The starting design was a nanobody (VHH) of 121 residues, modelled against a bacterial YcfA family protein with its CDR3 loop on a helical surface and its framework alongside a neighbouring strand. All structures and outcomes described here were computed, and none was confirmed by experiment.

Target sequence: MSKWTATKAKYVLAALLQIGWNIKRQSGSHRILSRSNWPDYVFAFHDNEEIGPRMLARIAKHTGLRPEDL

Starting nanobody sequence: QVQLVESGGGSVQAGGSLRLSCAASGYTSGINQIAWFRQAPGKGDERVAVIKRADGSTNYADSVKGRFTISQDNAKNTVYLQMNSLKPEDTALYYCASLVRIGRRLFELNWGQGTQVTVSS

Residues are numbered sequentially along each chain, without an antibody numbering scheme. In CDR3, L99 rested on target A14, L17 and Q18, F107 on target A14 and Q18, L109 on target L13 and L17, and L106 on target Y11. Binder R105 lay against target E68 and hydrogen-bonded to its backbone.

In the framework, D45 and R47 lay against target Q26 and K24, respectively, each pair joined by hydrogen bonding between the main chains. Binder Y95 also hydrogen-bonded to target Q26, and binder F37 covered target I23. Each step applied one or more mutations to the best design so far.

## Step 1: L99V

The binder bearing L99V was predicted to fall far short of the starting design, which was retained. In CDR3, the leucine had spanned target A14, L17 and Q18, whereas the valine variant could not be placed reliably on the target. Valine is shorter and branches next to the backbone, so it may have been unable to fill the same space.

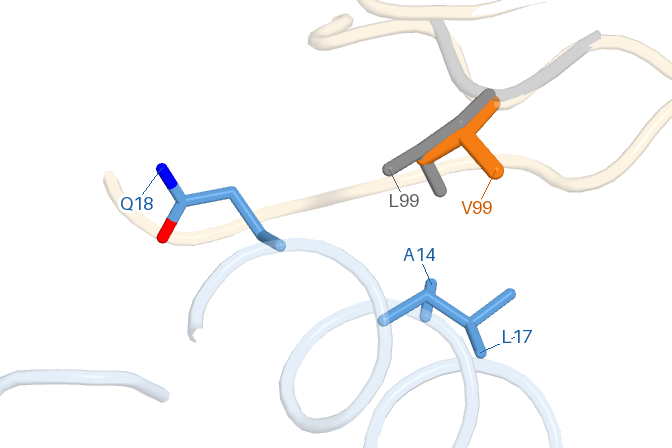
L99V overlaid on the earlier design's pose, with the old side chain in gray, the new one in orange and target A14, L17 and Q18 in blue. These views use one predicted model apiece and draw its polar contacts as dashes; some don't hold up in repeat predictions, and the text doesn't count them.

## Step 2: Q33E/V50F

Modelled with the target, the Q33E/V50F variant appeared to be a far weaker binder and was discarded. Q33 in CDR1 had only grazed target L17 and N22, and V50 in CDR2 had grazed N22, yet no dependable complex emerged after the change. A negative charge or a bulky ring near target N22 could have been responsible.

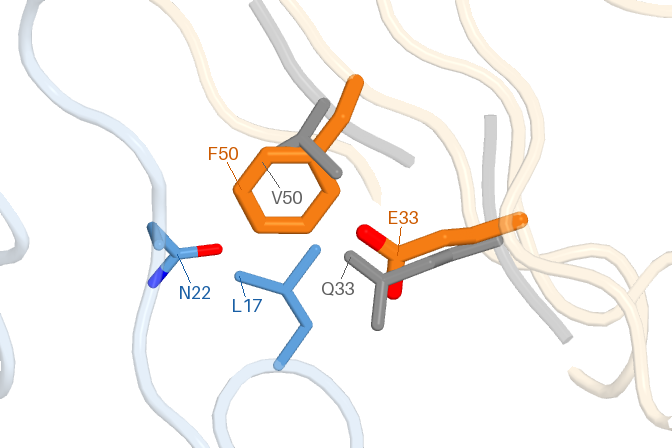
Q33E/V50F shown with target L17 and N22.

## Step 3: F107T/L109E

For the F107T/L109E variant, predicted binding deteriorated sharply, and neither mutation was kept. These CDR3 residues had together covered target L13, A14, L17 and Q18, and without them the binder's position was uncertain. Losing an aromatic ring and bringing a carboxylate toward leucines would both be expected to suit this largely nonpolar patch poorly.

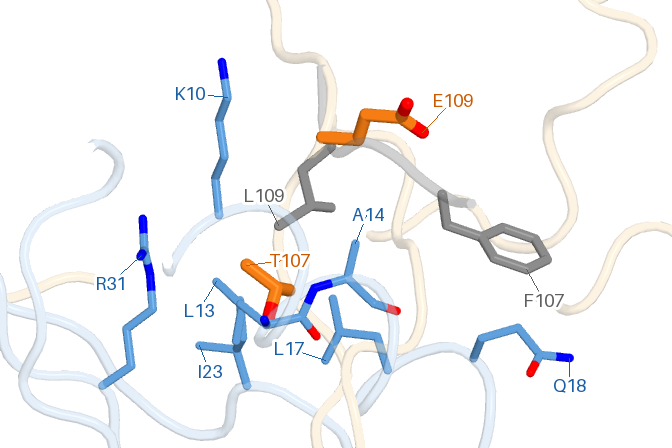
F107T/L109E overlaid on the earlier design's pose, with target residues including L13, A14, L17 and Q18.

## Step 4: I102V/L109R

When the binder was modified through I102V/L109R, its predicted affinity fell steeply, leaving the starting design in place. Within CDR3, I102 had made only marginal contact with target Y11, while L109 had sat against target L13 and L17. The variant had no well-defined placement. A charge beside those leucines was a plausible cause, although I102V could not be excluded.

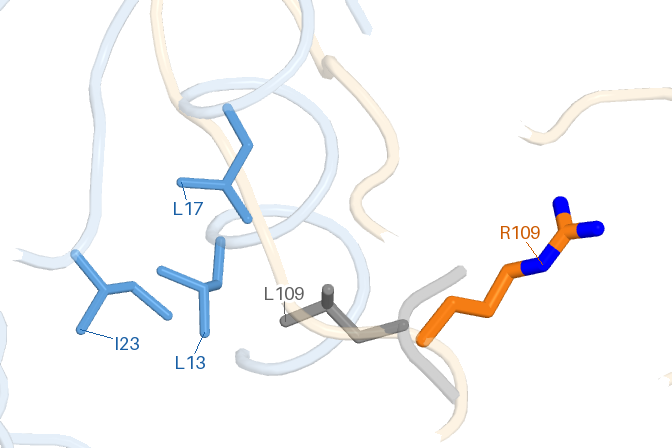
L109R overlaid on the earlier design's pose, with target L13, L17 and I23.

## Step 5: L106R

The binder bearing L106R outperformed the starting design in the prediction and became the best design so far. Leucine and arginine at this CDR3 position both lay against target Y11, so the contacts alone did not explain the gain. Arginine keeps an aliphatic stretch and adds a flat, positively charged group, which may interact favorably with a tyrosine ring.

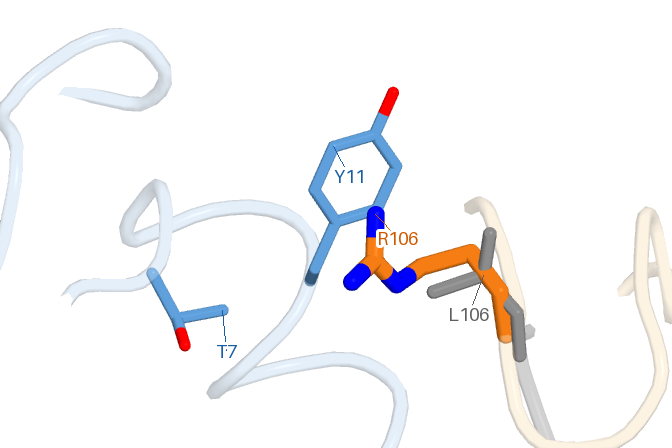
L106R shown with target T7 and Y11.

## Step 6: R106V

In the modelled complex, the R106V variant seemed a much weaker binder, and arginine was retained. R106 had leaned on target Y11, but valine gave no trustworthy arrangement of the two chains. Since leucine had been tolerated here, nonpolar character alone appeared insufficient, and the side chain probably also needed reach.

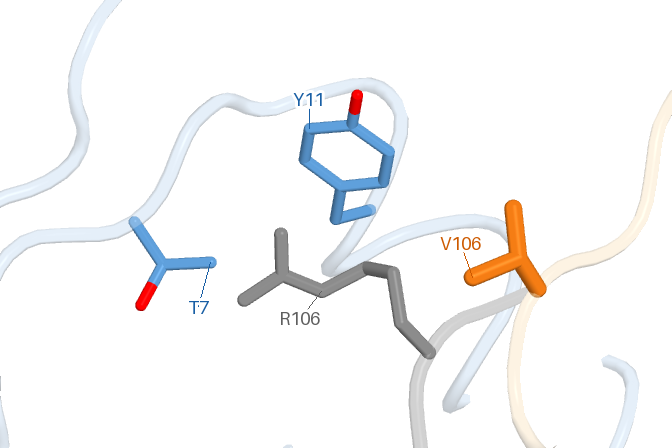
R106V shown with target T7 and Y11.

## Step 7: L99T/L109R

For the L99T/L109R variant, binding was predicted to worsen greatly, and the pair was rejected. Both CDR3 leucines had met target L17, with L99 also covering A14 and Q18, and their replacement left the binding mode unresolved. A small polar residue and a charged one probably matched this helix badly, though their separate effects remained unknown.

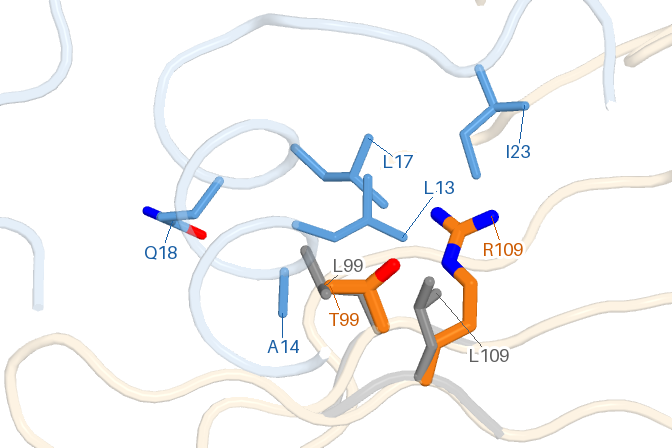
L99T/L109R overlaid on the earlier design's pose, with target L13, A14, L17, Q18 and I23.

## Step 8: L99M/R106S

With the binder altered through L99M/R106S, computed affinity dropped severely, and the L106R design stood. Binder L99 had covered target A14, L17 and Q18, and R106 had met target Y11, but no reliable contacts could be assigned to their replacements. Methionine remains nonpolar, whereas serine gives up both length and charge. The serine might have accounted for the loss, so tolerance of methionine stayed an open question.

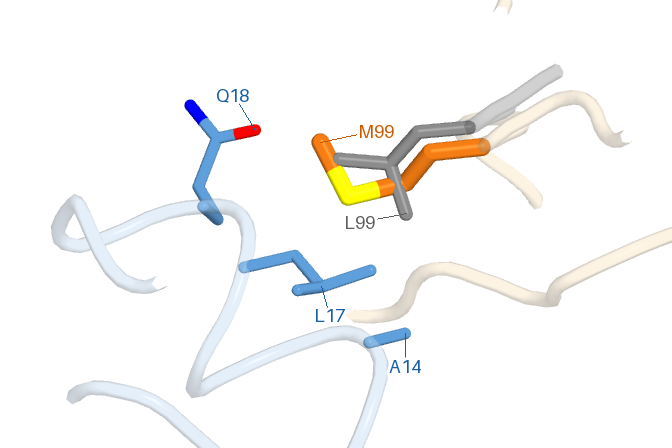
L99M shown with target A14, L17 and Q18.

## Step 9: F107I

The binder bearing F107I was predicted to perform far below the best design so far and was set aside. The CDR3 phenylalanine had lain over target A14 and Q18, while the isoleucine variant found no convincing position. Because isoleucine is also hydrophobic, the result suggested that the ring's size or flatness mattered, perhaps for covering the small alanine.

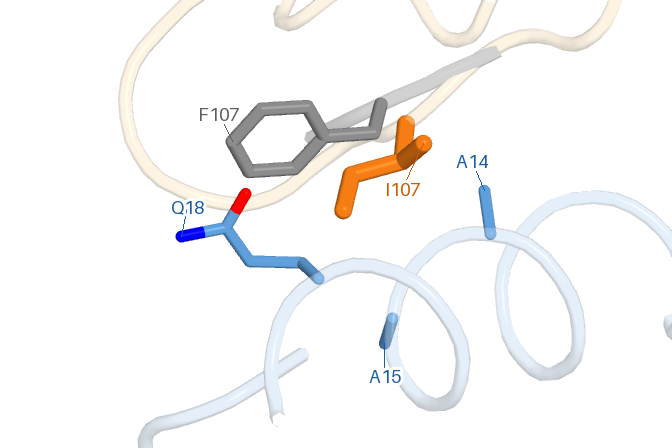
F107I overlaid on the earlier design's pose, with target A14, A15 and Q18.

## Step 10: R106N

For the R106N variant, modelled binding deteriorated drastically, so arginine stayed. With the arginine that had met target Y11 removed, the complex was no longer predicted with confidence. Asparagine is short and polar, and it presumably lacked the aliphatic surface that both leucine and arginine could present to the ring.

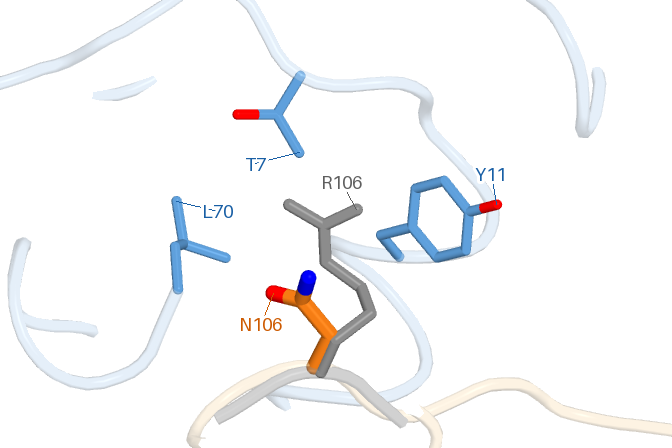
R106N shown with target T7, Y11 and L70.

## Step 11: L99Q

Modifying the binder through L99Q lowered its predicted affinity by a wide margin, and leucine was kept. Its packing against target A14, L17 and Q18 gave way to an ill-defined complex. Glutamine has sufficient length but ends in a polar amide. Taken with L99V, this suggested that the site required both reach and nonpolar character.

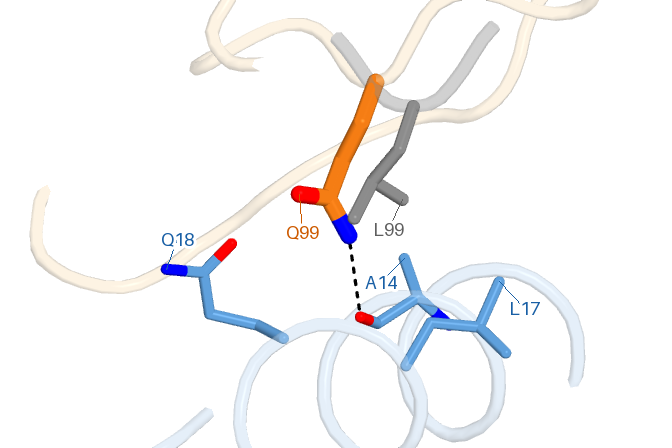
L99Q shown with target A14, L17 and Q18.

## Step 12: Q33K

The binder bearing Q33K was predicted to outperform the best design so far, and the mutation was carried forward with L106R. In CDR1, glutamine had merely brushed target L17. Lysine packed against that residue and hydrogen-bonded to the backbones of target L17 and W21, as well as to N22. Elsewhere, binder R47 gained a hydrogen bond to the backbone of target I23, and binder W111 came to rest on I23.

The lysine thus reached the place where the target helix gave way to a loop. Backbone carbonyls at the end of a helix often lack partners and suit a positively charged donor. This reading was also consistent with the poor result of Q33E/V50F, although that pair had not isolated glutamate.

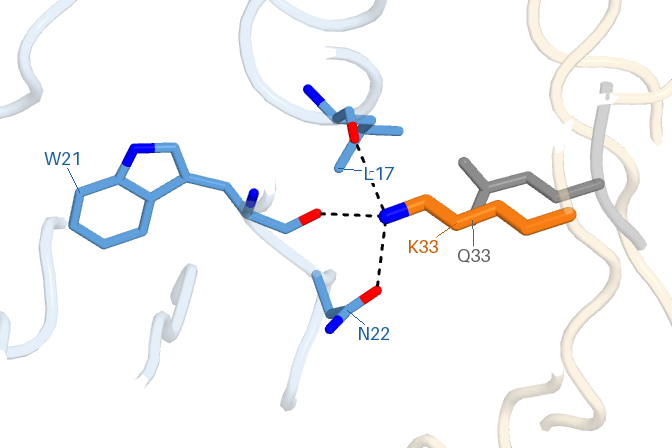
Q33K shown with target L17, W21 and N22.

## Step 13: R106N alongside K33

Modelled again, now with K33 present, the R106N variant appeared to be a weaker binder and was not kept. Whereas arginine had packed against target Y11, asparagine only skimmed target L70. The penalty was milder than in step 10 and the binder could still be placed, possibly because K33 provided an additional anchor.

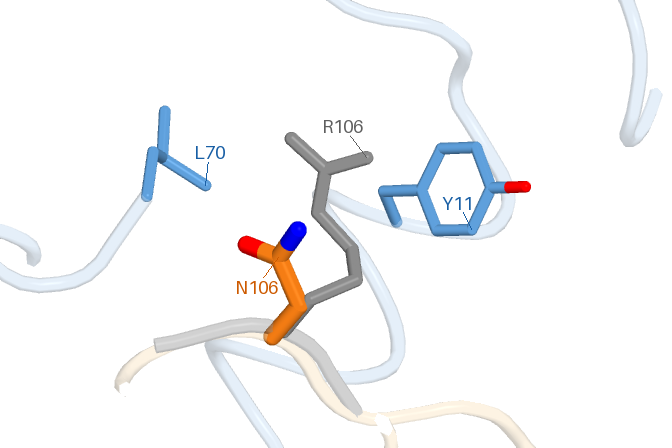
R106N shown with target Y11 and L70.

## Step 14: I34V/E108V

For the I34V/E108V variant, predicted binding improved, and both mutations joined the best design so far. In CDR3, E108 had scarcely reached target A14, while V108 settled against target Y11. Position 34 in CDR1 made no persistent target contact with either side chain. Exchanging a carboxylate for a nonpolar group beside the tyrosine offered a plausible explanation, but an indirect contribution from I34V could not be ruled out.

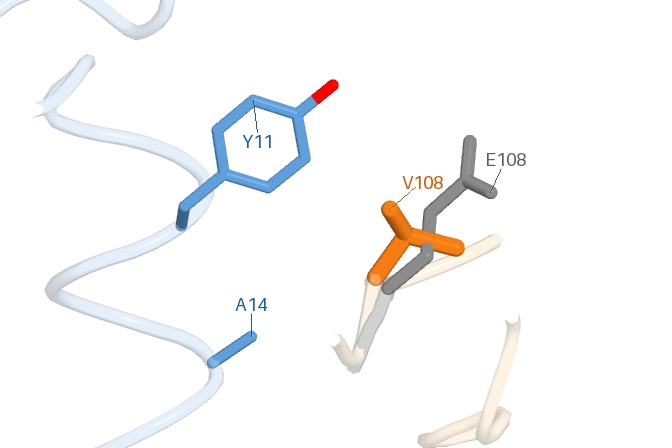
E108V shown with target Y11 and A14.

## Step 15: L109I

When the binder was modified through L109I, its computed affinity held roughly steady, and leucine was retained. By this stage the CDR3 leucine rested on target L17, while isoleucine reached both L13 and L17. The wider contact brought no clear advantage, suggesting that either aliphatic shape served this patch.

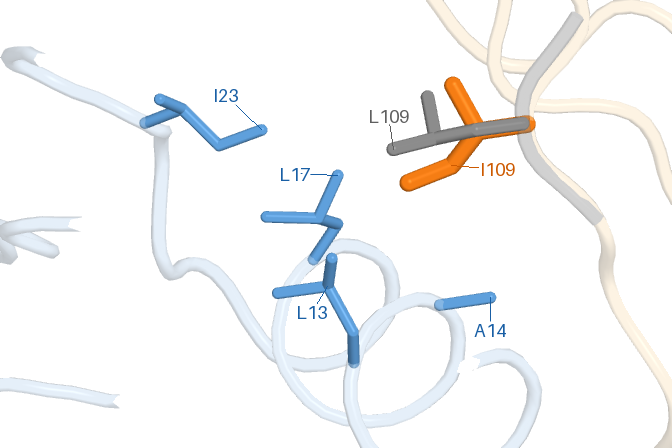
L109I shown with target L13, A14, L17 and I23.

## Step 16: N32K

The binder bearing N32K was predicted to perform much like the best design so far, and the mutation was not adopted. In CDR1, N32 had made no lasting target contact, and lysine made only glancing contact with target Q18. Binder R47 also lost its packing against target I23. The contrast with Q33K suggested that a lysine in this loop helped only where it had specific partners.

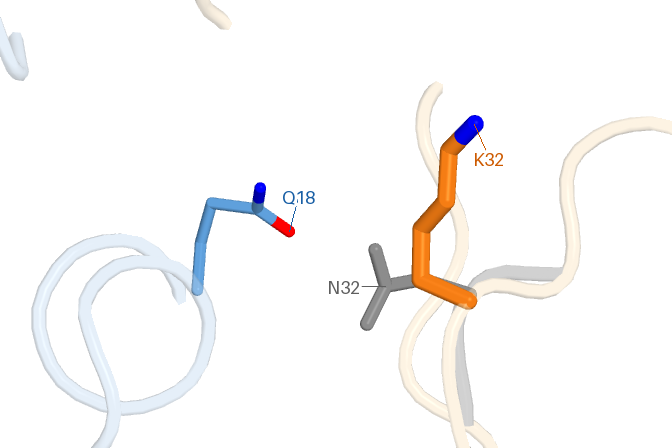
N32K shown with target Q18.

## Step 17: R106Y/V108I

Modelled with the target, the R106Y/V108I variant seemed a far weaker binder and was discarded. Binder R106 and V108 had shared target Y11, and replacing both left no credible bound arrangement. A rigid ring beside an enlarged aliphatic residue may have crowded the site, or the lost charge may have mattered, but neither mutation was examined alone.

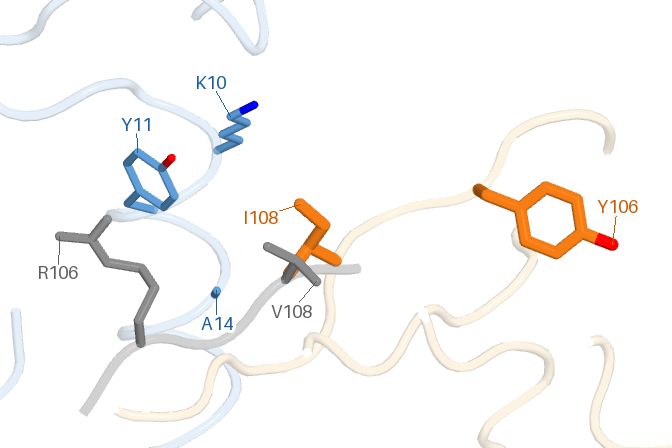
R106Y/V108I shown with target K10, Y11 and A14.

## The resulting design and the target's preferences

The best design overall was that of step 14, which carried Q33K/I34V/L106R/E108V. It was predicted to bind far better than the starting nanobody, and its interface was modelled with confidence.

Final nanobody sequence: QVQLVESGGGSVQAGGSLRLSCAASGYTSGINKVAWFRQAPGKGDERVAVIKRADGSTNYADSVKGRFTISQDNAKNTVYLQMNSLKPEDTALYYCASLVRIGRRRFVLNWGQGTQVTVSS

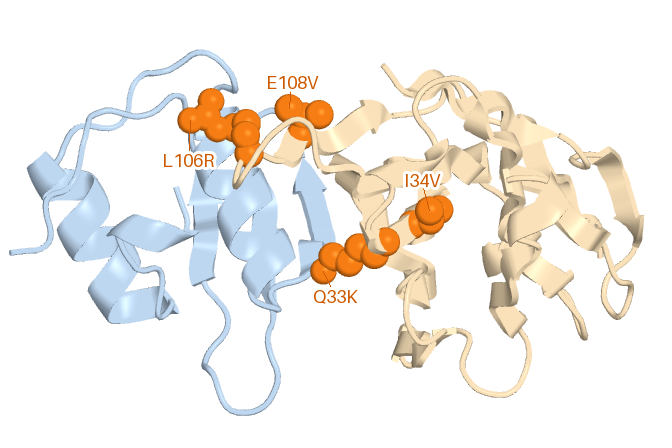
The whole final complex, with the target in pale blue, the binder in pale orange and the side chains changed by Q33K/I34V/L106R/E108V as orange spheres.

The predictions favored nonpolar cover over target L13, A14, L17 and Q18, supplied by leucine at binder position 99, phenylalanine at 107, and leucine or isoleucine at 109. Against target Y11 they favored arginine at 106, accompanied by valine at 108, whose benefit was seen only together with I34V. Near target L17, W21 and N22 they favored a long, positively charged hydrogen-bond donor, lysine, at binder position 33. Binder F37, D45, R47, Y95 and W111 held the target strand from I23 to Q26, and R105 held target E68, but alternatives at these positions were not explored.

The predictions disfavored shortening binder L99 or making it polar, replacing the ring at 107 with isoleucine, and placing short side chains at 106. Charged residues at 109, Q33E, V50F and R106Y/V108I also accompanied large losses, although only in paired mutations. Overall, the favored binder kept well-fitted hydrophobic side chains on the target helix and placed positive groups at the edges of that patch, where an aromatic ring or backbone carbonyls could receive them.